Interviewer: Here is the starting design, a nanobody: QVQLQESGGGLVQAGGSLRLSCTTSGFDSNVIYESWFRQAPGEEREFVGEIFAGTDITRYADSVKGRFTISRDNAKNTFYLQMNSLKTEDTAVYYCARLVPIVRGFLLKYQYDPWGQGTQVTVSS

And its target, a bacterial DSBA-like thioredoxin domain-containing protein: MTTEGKTSKVKPQLRLTLFTDYICPFCYIGDLRLQQLRQEYDVLVNFRFIEIHPETPVQGTTVDTLNYSDEKWQDMMDGLMEKAEEEGVELAPVHQLANSHQALLLAEAVKKEGREIFYRLNQTLYEEYFVAGRNIGDVEVLKNIAEASGASDEVVNRAWTDPEVEYTLKMNMQMAVKAGVTGTPTFFIGQQHLTGAVSLTSLQQAAEITVS

This is the structural model for those sequences.
């Protein structure tokens, strides 16, 4: 017996792997587009955190250290702002680069708290960094983010003291090398890999191929 | 600037053993792999094996699996190639190298840099 006025459709499950770093603004765009993809699919993401700028001082640095010409940088930022506008997000100006090491360890550890808490942490990390302009390399900022997301003090403490969390980041980088990852974000959806802040349409096409 | 120095090459009879060392004269925490390559006269440089930095995870070319072992001594900033059951086709100049990420913005490229100067290994029949 169907319920009156309701069509019930179970969303197809879509499993994907994402190589990502919180200091990458294109990773934020990719995350926003995955949120839209969840309206059509039950998306299960294997987050493979990699630290793309481990040389960044603990206090952070300027984007000049990314080693682009001023012209190339401006072209990239123009494209980024267009993509953010498509997603309904207004980014703070990208002038600073945080050290992401502690944020990546925190996110990795918080996976143990379950998907609800992890997704709140993941979203809050991006928002605090790219929208609010806070330094996610600052441990006190990270503790506040974790508390706001509902992560336990025990898991937060373990993020930065348990060597297994650090080992996981190292293994993610090894997997990135073996898989030929050439930048962040990189999506592996079925047998397809997509590099960069790809369009929602590209994600939808890859998902359709994978689940059909 | 980081430099690599090989040592331990020489002449050895087939079936014998030799241990090569690669000493790092600098400090760099960005290394992904510490690797050994070799080059016979008139041939292209060939991968031999590598160790994932900060771990004990290793991999080897098929031609040397089971005969060669890579290890590391962190206190000495040195990694090793232990070569057992040597064959005449193992004769080559052996180089150590590091795989490092080269990052531009949010793009990654993996490159071996630096390279050692090489050490000759000669296996006589």
């Amino acid at each position: 017996m169907t319920t009156e006025g309701k069509t019930s459709k179970v969303k197809p499950q879509l499993r994907l792997t994402l190589f990502t770093d919180y200091i990458c603004p294109f990773c934020y765009i990719g995350d926003l587009r995955l949120q839209q993809l969840r309206q059509e699919y039950d998306v299960l993401v294997n987050f493979r955190f990699i630290e793309i700028h481990p040389e960044t001082p603990v206090q952070g640095t300027t984007v000049d250290t990314l080693n682009y010409s001023d012209e190339k940088w401006q072209d990239m930022m123009d494209g980024l702002m267009e993509k953010a506008e498509e997603e309904g997000v207004e980014l703070a100006p990208v002038h600073q680069l945080a050290n992401s090491h502690q944020a990546l360890l925190l996110a990795e550890a918080v996976k143990k708290e379950g998907r609800e808490i992890f997704y709140r942490l993941n979203q809050t990390l991006y928002e605090e960094y790219f929208v609010a302009g806070r330094n996610i390399g600052d441990v006190e900022v990270l503790k506040n983010i974790a508390e706001a997301s509902g992560a336990s003090d025990e898991v937060v403490n373990r993020a930065w003291t348990d060597p297994e969390v650090e080992y996981t980041l190292k293994m993610n980088m090894q997997m990135a090398v073996k898989a030929g990852v050439t930048g962040t974000p990189t999506f592996f959806i079925g047998q397809q890999h997509l590099t960069g802040a790809v369009s929602l349409t590209s994600l939808q096409q890859a998902a359709e191929i994978t689940v059909s | 600037q980081v430099q690599l120095q090989e040592s331990g090459g020489g002449l050895v009879q087939a079936g014998g053993s030799l241990r090569l060392s690669c000493t790092t004269s600098g400090f760099d925490s960005n290394v992904i792999y510490e690797s050994w390559f070799r080059q016979a006269p008139g041939e292209e440089r060939e991968f031999v094996g590598e160790i994932f930095a900060g771990t004990d995870i290793t991999r080897y070319a098929d031609s040397v699996k089971g005969r060669f072992t890579i290890s590391r001594d962190n206190a000495k900033n040195t990694f090793y190639l232990q070569m057992n059951s040597l064959k005449t086709e193992d004769t080559a100049v052996y180089y150590c190298a590091r795989l490092v990420p080269i990052v531009r913005g949010f793009l990654l490229k993996y490159q071996y840099d630096p390279w050692g100067q090489g050490t000759q290994v000669t296996v006589s029949s």

How does the nanobody sit?

Designer: With each chain numbered sequentially, not by an antibody scheme, CDR3 sets F106 against target I23, C24, P25, F26, I52 and L66. The backbones of binder F106 and L108 hydrogen-bond to those of target T184 and T182. CDR1 and CDR2 lie along a target helix, from Y167 to V177. These structures are computed, and every effect on binding comes from calculation rather than experiment.

Interviewer: Take that as the reference. N30Y: good idea or bad idea for binding?

Designer: Neither, really. Predicted binding holds steady. In CDR1, N30 only grazes target P54, while tyrosine rests against both P54 and M173. The added contact brings no clear benefit, so the reference stays.

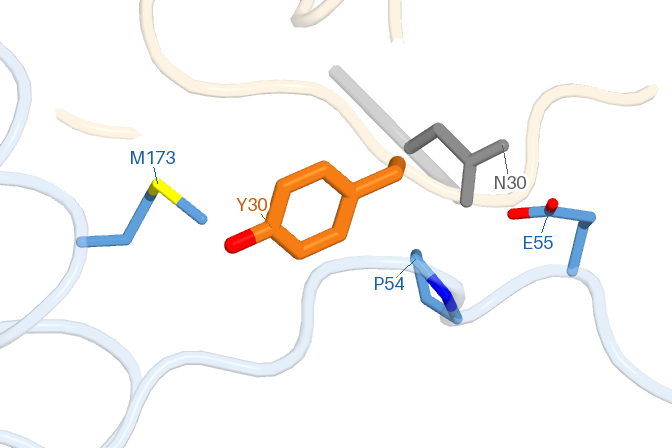
N30Y near target P54, E55 and M173, with the old side chain gray, the new one orange and target residues blue. Throughout, dashed lines are the polar contacts of just the one model drawn; some don't hold up in repeat predictions, and the text doesn't count them.

Interviewer: How does I57V change affinity for the target?

Designer: The prediction leaves it about unchanged. I57 in CDR2 leans on target M171. Valine, one carbon smaller, gives that up and just brushes target Y167 and Q174, suggesting that the lost contact matters little. I57 stays.

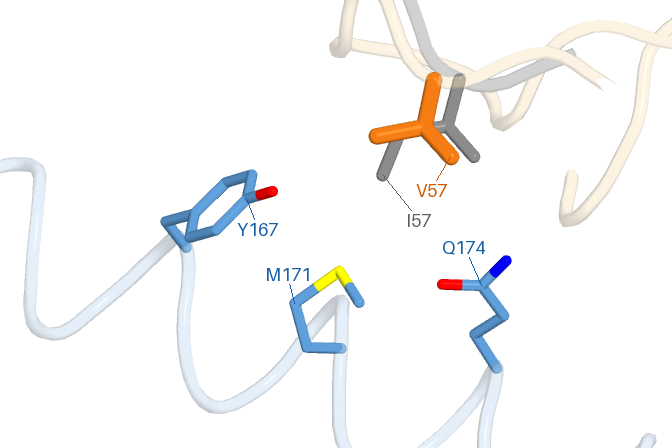
I57V beside target Y167, M171 and Q174.

Interviewer: Is the mutant with R104P, F106S and L107F likely to gain or lose affinity?

Designer: It is predicted to lose a great deal, and is dropped. In the reference, R104 lies against target Y68 and bonds to it through the backbone, F106 fills its hydrophobic site, and L107 skims target T182 and G183. The mutant has no reliable placement. Proline could distort CDR3 and serine removes a large nonpolar ring, but the swaps' effects cannot be separated.

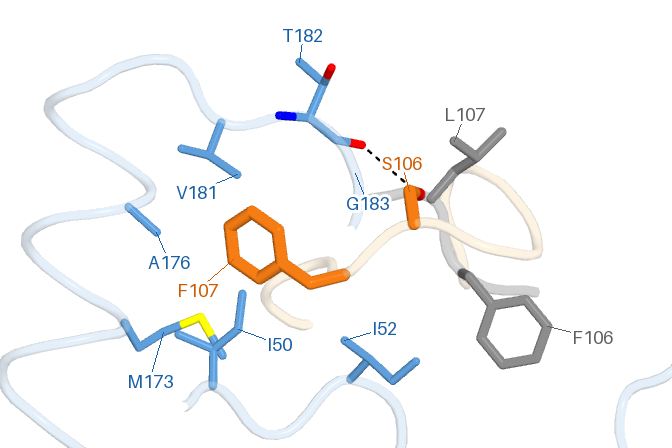
F106S and L107F, with target residues including I52, V181, T182 and G183.

Interviewer: Do F52V, G54L and F106L together help or hurt?

Designer: They hurt predicted binding badly, so none is kept. Binder F52 normally covers target K170, M171 and Q174, while its CDR2 neighbor G54 has no lasting contact. No dependable complex emerges. Losing aromatic rings from both CDR2 and CDR3 could be responsible, as could replacing a flexible glycine.

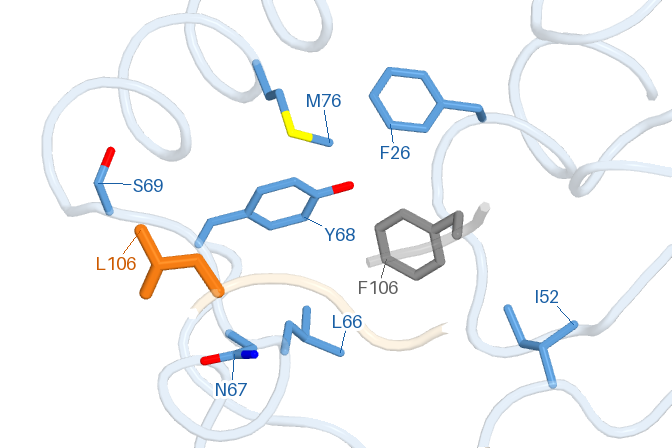
F106L, laid onto the earlier design's pose, near target F26, I52, L66 and M76.

Interviewer: Does F52R alone do anything to binding?

Designer: Yes, it sharply weakens predicted binding, and F52 stays. How this mutant sits is uncertain. Arginine replaces a nonpolar ring with a positive charge beside target K170 and M171, so repulsion from the lysine and lost hydrophobic contact are both plausible.

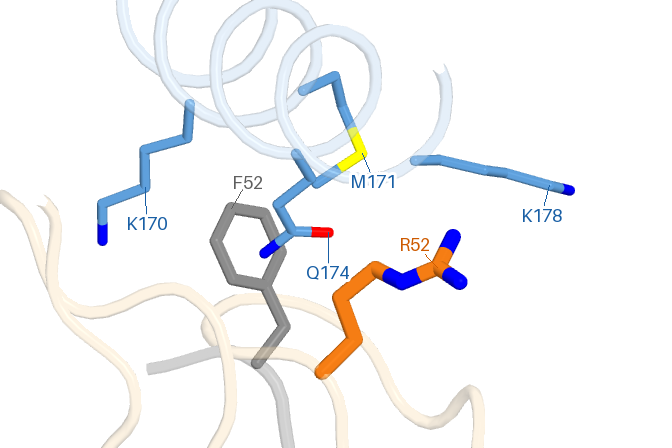
F52R beside target K170, M171, Q174 and K178.

Interviewer: Should I expect N30I, V103E and Y110L to boost binding?

Designer: No, expect a steep decline, so the reference holds. Binder N30 has little contact to lose, but V103 sits against target I52 and H53, and Y110 meets target V177 and hydrogen-bonds to the V181 backbone. The mutant cannot be placed with confidence. A partly buried glutamate or the missing tyrosine might be costly, though no swap is isolated.

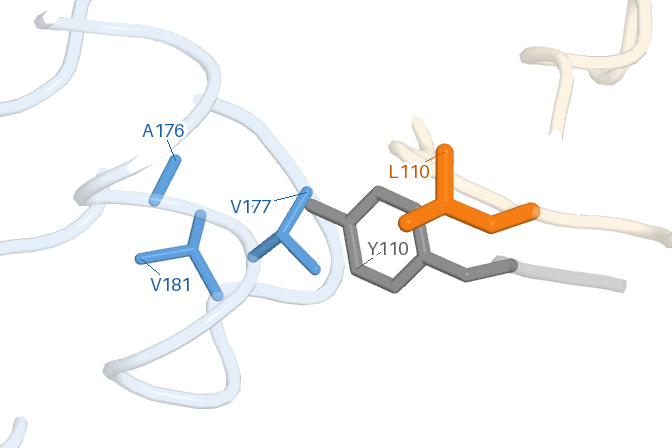
Y110L near target A176, V177 and V181.

Interviewer: S29P, R104Q and L108F: good idea or bad idea?

Designer: Good idea, predicted affinity rises, and this becomes the reference. In CDR1, S29 has no steady partner, whereas proline meets target P54 and E55. Q104 retains the contacts with target Y68 and adds a hydrogen bond to the backbone of target N67. F108 keeps leucine's contacts with target I52 and T182, backbone bond included, and its broader ring reaches target I50, V181 and G183. Any of the swaps could contribute.

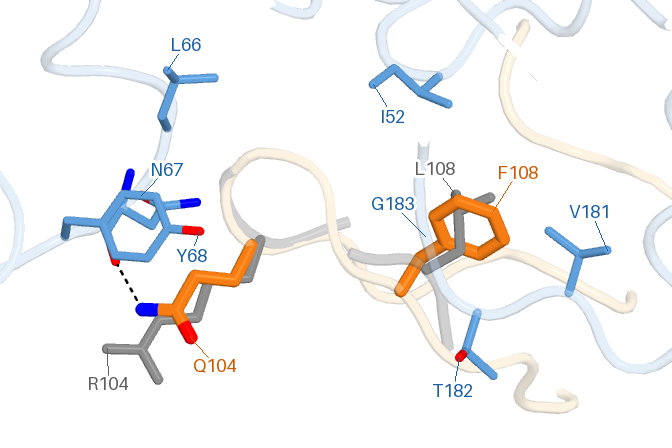
L108F and R104Q, with target residues including I52, N67, Y68, V181 and T182.

Interviewer: How does F52Y change affinity?

Designer: Hardly at all, by the prediction. In this reference, binder F52 touches target K170, M171, M173 and Q174. Tyrosine, with its added hydroxyl, keeps only Q174. The contacts don't explain why that costs so little. F52 remains.

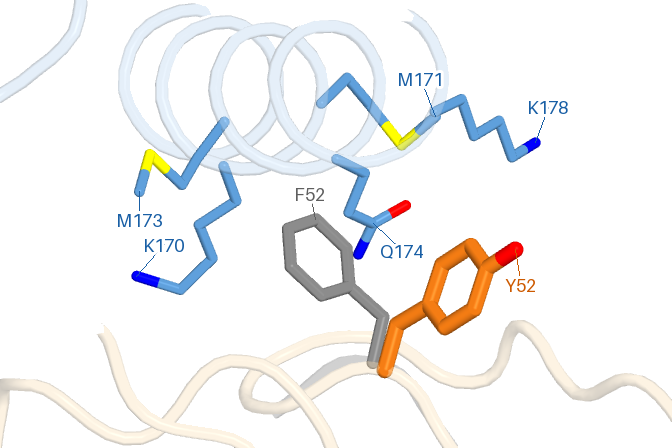
F52Y beside target K170, M171, M173 and Q174.

Interviewer: Assess whether the L107Y mutant is likely to gain or lose affinity.

Designer: Likely neither; computed affinity holds. L107 in CDR3 hardly reaches target T182 and G183. The longer tyrosine finds target T195, apparently to little advantage, and is not carried forward.

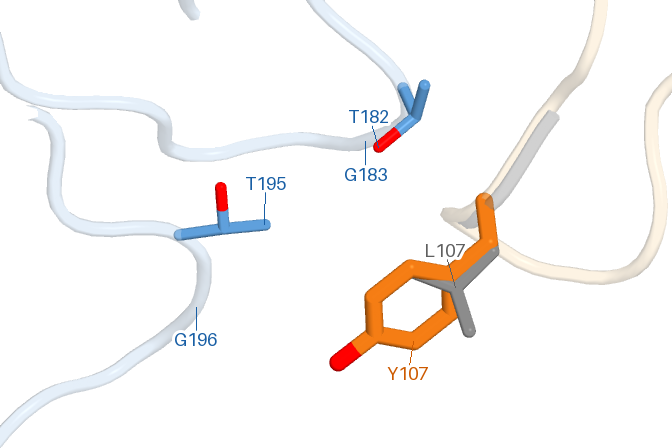
L107Y near target T182, G183, T195 and G196.

Interviewer: Does N30Y help or hurt on the present reference?

Designer: It helps predicted binding and joins the reference. N30 now rests on target P54; tyrosine keeps that, extends to target E55 and hydrogen-bonds to it. The same swap is neutral in the starting design, so context matters. Perhaps binder P29 positions the ring, but its role is not tested separately from Q104 and F108.

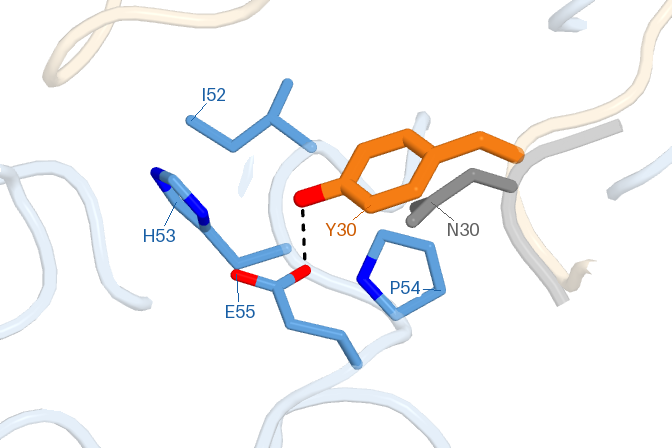
N30Y beside target I52, H53, P54 and E55.

Interviewer: Does F106I do anything to binding at all?

Designer: Yes, modelled binding weakens drastically, so F106 stays. Its ring nestles among target I23, C24, P25, F26, I52, L66 and M76, with the backbone bonded to target T184. Isoleucine yields no trustworthy pose. Being hydrophobic seems insufficient: the site probably needs a large, flat ring, which also fits the losses in the mutants containing F106S and F106L.

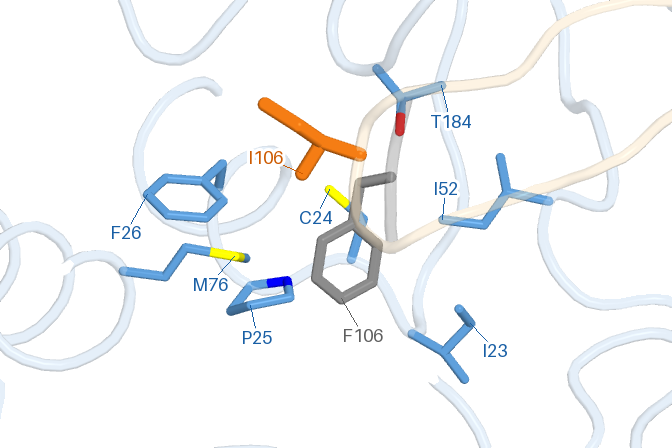
F106I among target I23, C24, P25, F26, I52, M76 and T184.

Interviewer: Should I expect Y30V to boost binding?

Designer: No, expect a decline. Valine still touches target P54 but loses both the packing and the hydrogen bond with target E55, presumably because it is short and has no polar group. Y30 stays.

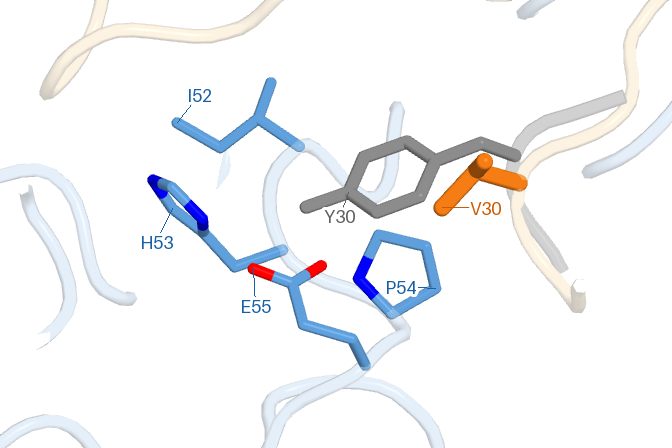
Y30V beside target I52, H53, P54 and E55.

Interviewer: And P101M, good idea or bad?

Designer: Good idea, computed affinity goes up, making this the reference. P101 in CDR3 makes no consistent contact, while methionine reaches target I52 and M173. Its long, flexible, nonpolar side chain seems to fill space between a target loop and the helix.

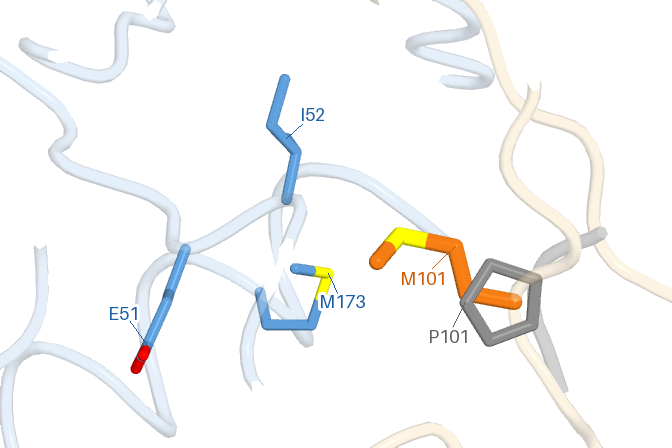
P101M near target E51, I52 and M173.

Interviewer: How does L107T change affinity?

Designer: It is predicted to stay about level. Threonine, like leucine, only skims target T182 and G183. So little contact may explain why a small polar residue serves as well as leucine or tyrosine. The reference keeps L107.

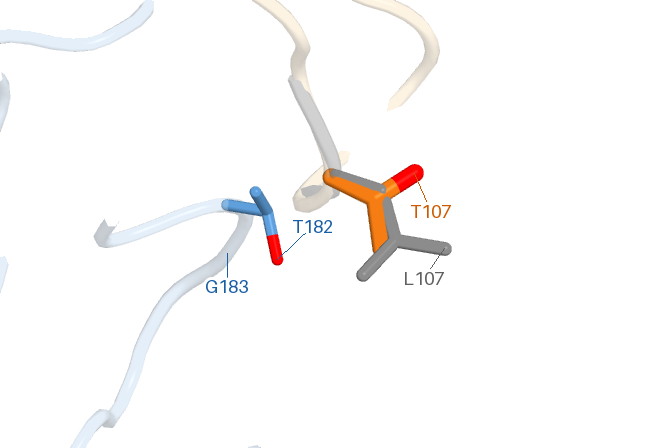
L107T beside target T182 and G183.

Interviewer: Is I57V likely to gain or lose affinity in this background?

Designer: Neither; predicted affinity again holds. I57 now touches target Y167 and M171, and valine retains only Y167. Reaching that methionine still looks dispensable, and the reference is unchanged.

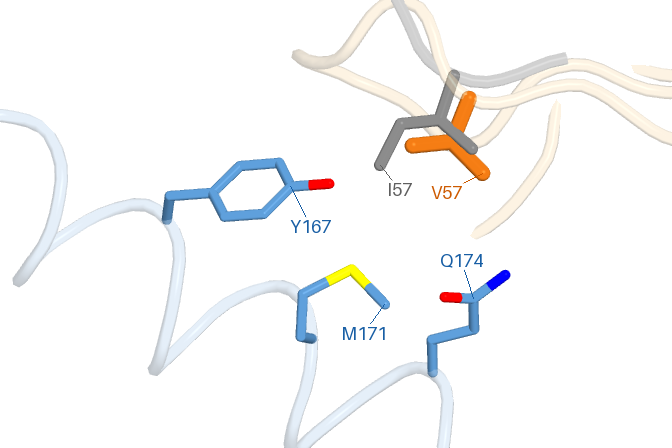
I57V near target Y167, M171 and Q174.

Interviewer: Does F108R help or hurt?

Designer: It hurts severely in the prediction and is discarded. F108 lies against target I50, I52, V181, T182 and G183, while the arginine mutant has no convincing placement. This largely nonpolar patch accepts leucine or phenylalanine but probably cannot compensate for burying a charge.

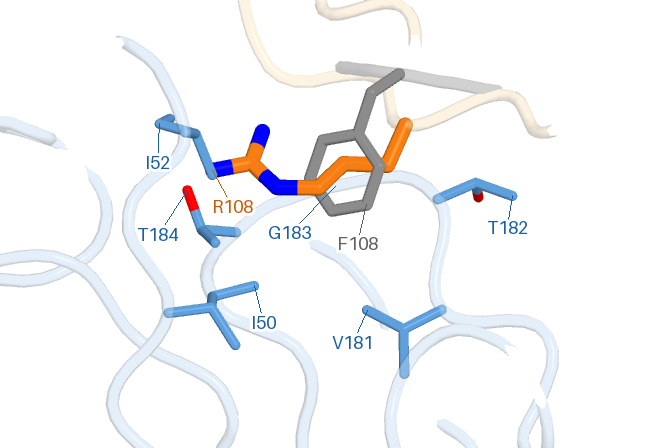
F108R, laid onto the earlier design's pose, near target I50, I52, V181, T182 and G183.

Interviewer: Does F52L do anything to binding?

Designer: Yes, it strengthens predicted binding and is kept. Leucine holds on to target K170 and Q174 but gives up M171. Elsewhere, binder Y33 gains a hydrogen bond to target Q174, and binder L99 meets target V177. A smaller, still nonpolar side chain may let the nanobody settle against the helix in a way that phenylalanine, tyrosine and arginine do not. Valine appears here only alongside other swaps, so its own effect is unknown.

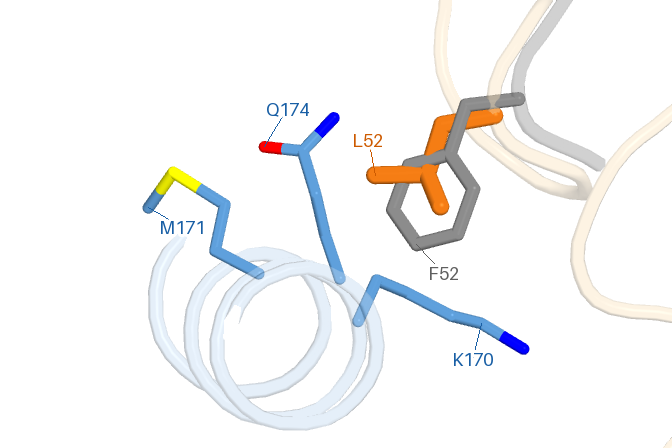
F52L beside target K170, M171 and Q174.

Interviewer: Which design comes out best overall?

Designer: This one: QVQLQESGGGLVQAGGSLRLSCTTSGFDPYVIYESWFRQAPGEEREFVGEILAGTDITRYADSVKGRFTISRDNAKNTFYLQMNSLKTEDTAVYYCARLVMIVQGFLFKYQYDPWGQGTQVTVSS

It carries S29P, N30Y, F52L, P101M, R104Q and L108F. It is predicted to bind far better than the start, and its interface is modelled with confidence.

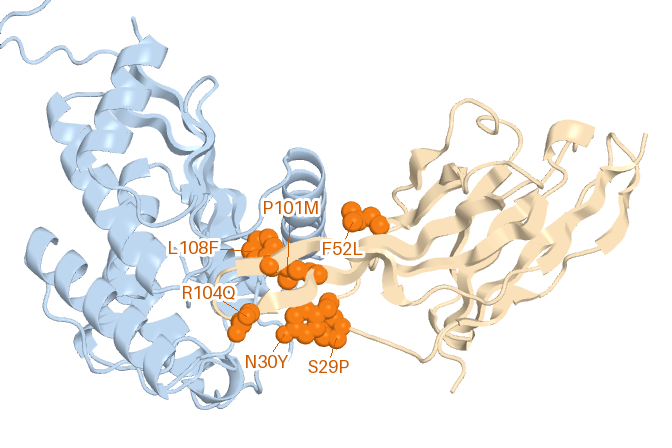
The whole final complex, with the target pale blue, the binder pale orange and side chains that differ from the start as orange spheres.

Interviewer: So what does this target want from a binder?

Designer: The predictions favor a hydrophobic CDR3 whose backbone pairs with target T182 and T184. That means phenylalanine at binder position 106, a large nonpolar residue at 108, and a long one such as methionine at 101, all gathered around target I52. The best design also hydrogen-bonds through binder Q104 and Y110, though neither is tested alone.

Outside CDR3, they favor leucine at binder position 52 against the helix, and tyrosine at 30 when it can reach target E55, a contact that persists in the best design although the hydrogen bond does not. Binder positions 57 and 107 tolerate the swaps tried. For predicted binding, avoid arginine at 52 or 108, shortening Y30 to valine, and giving up the ring of F106.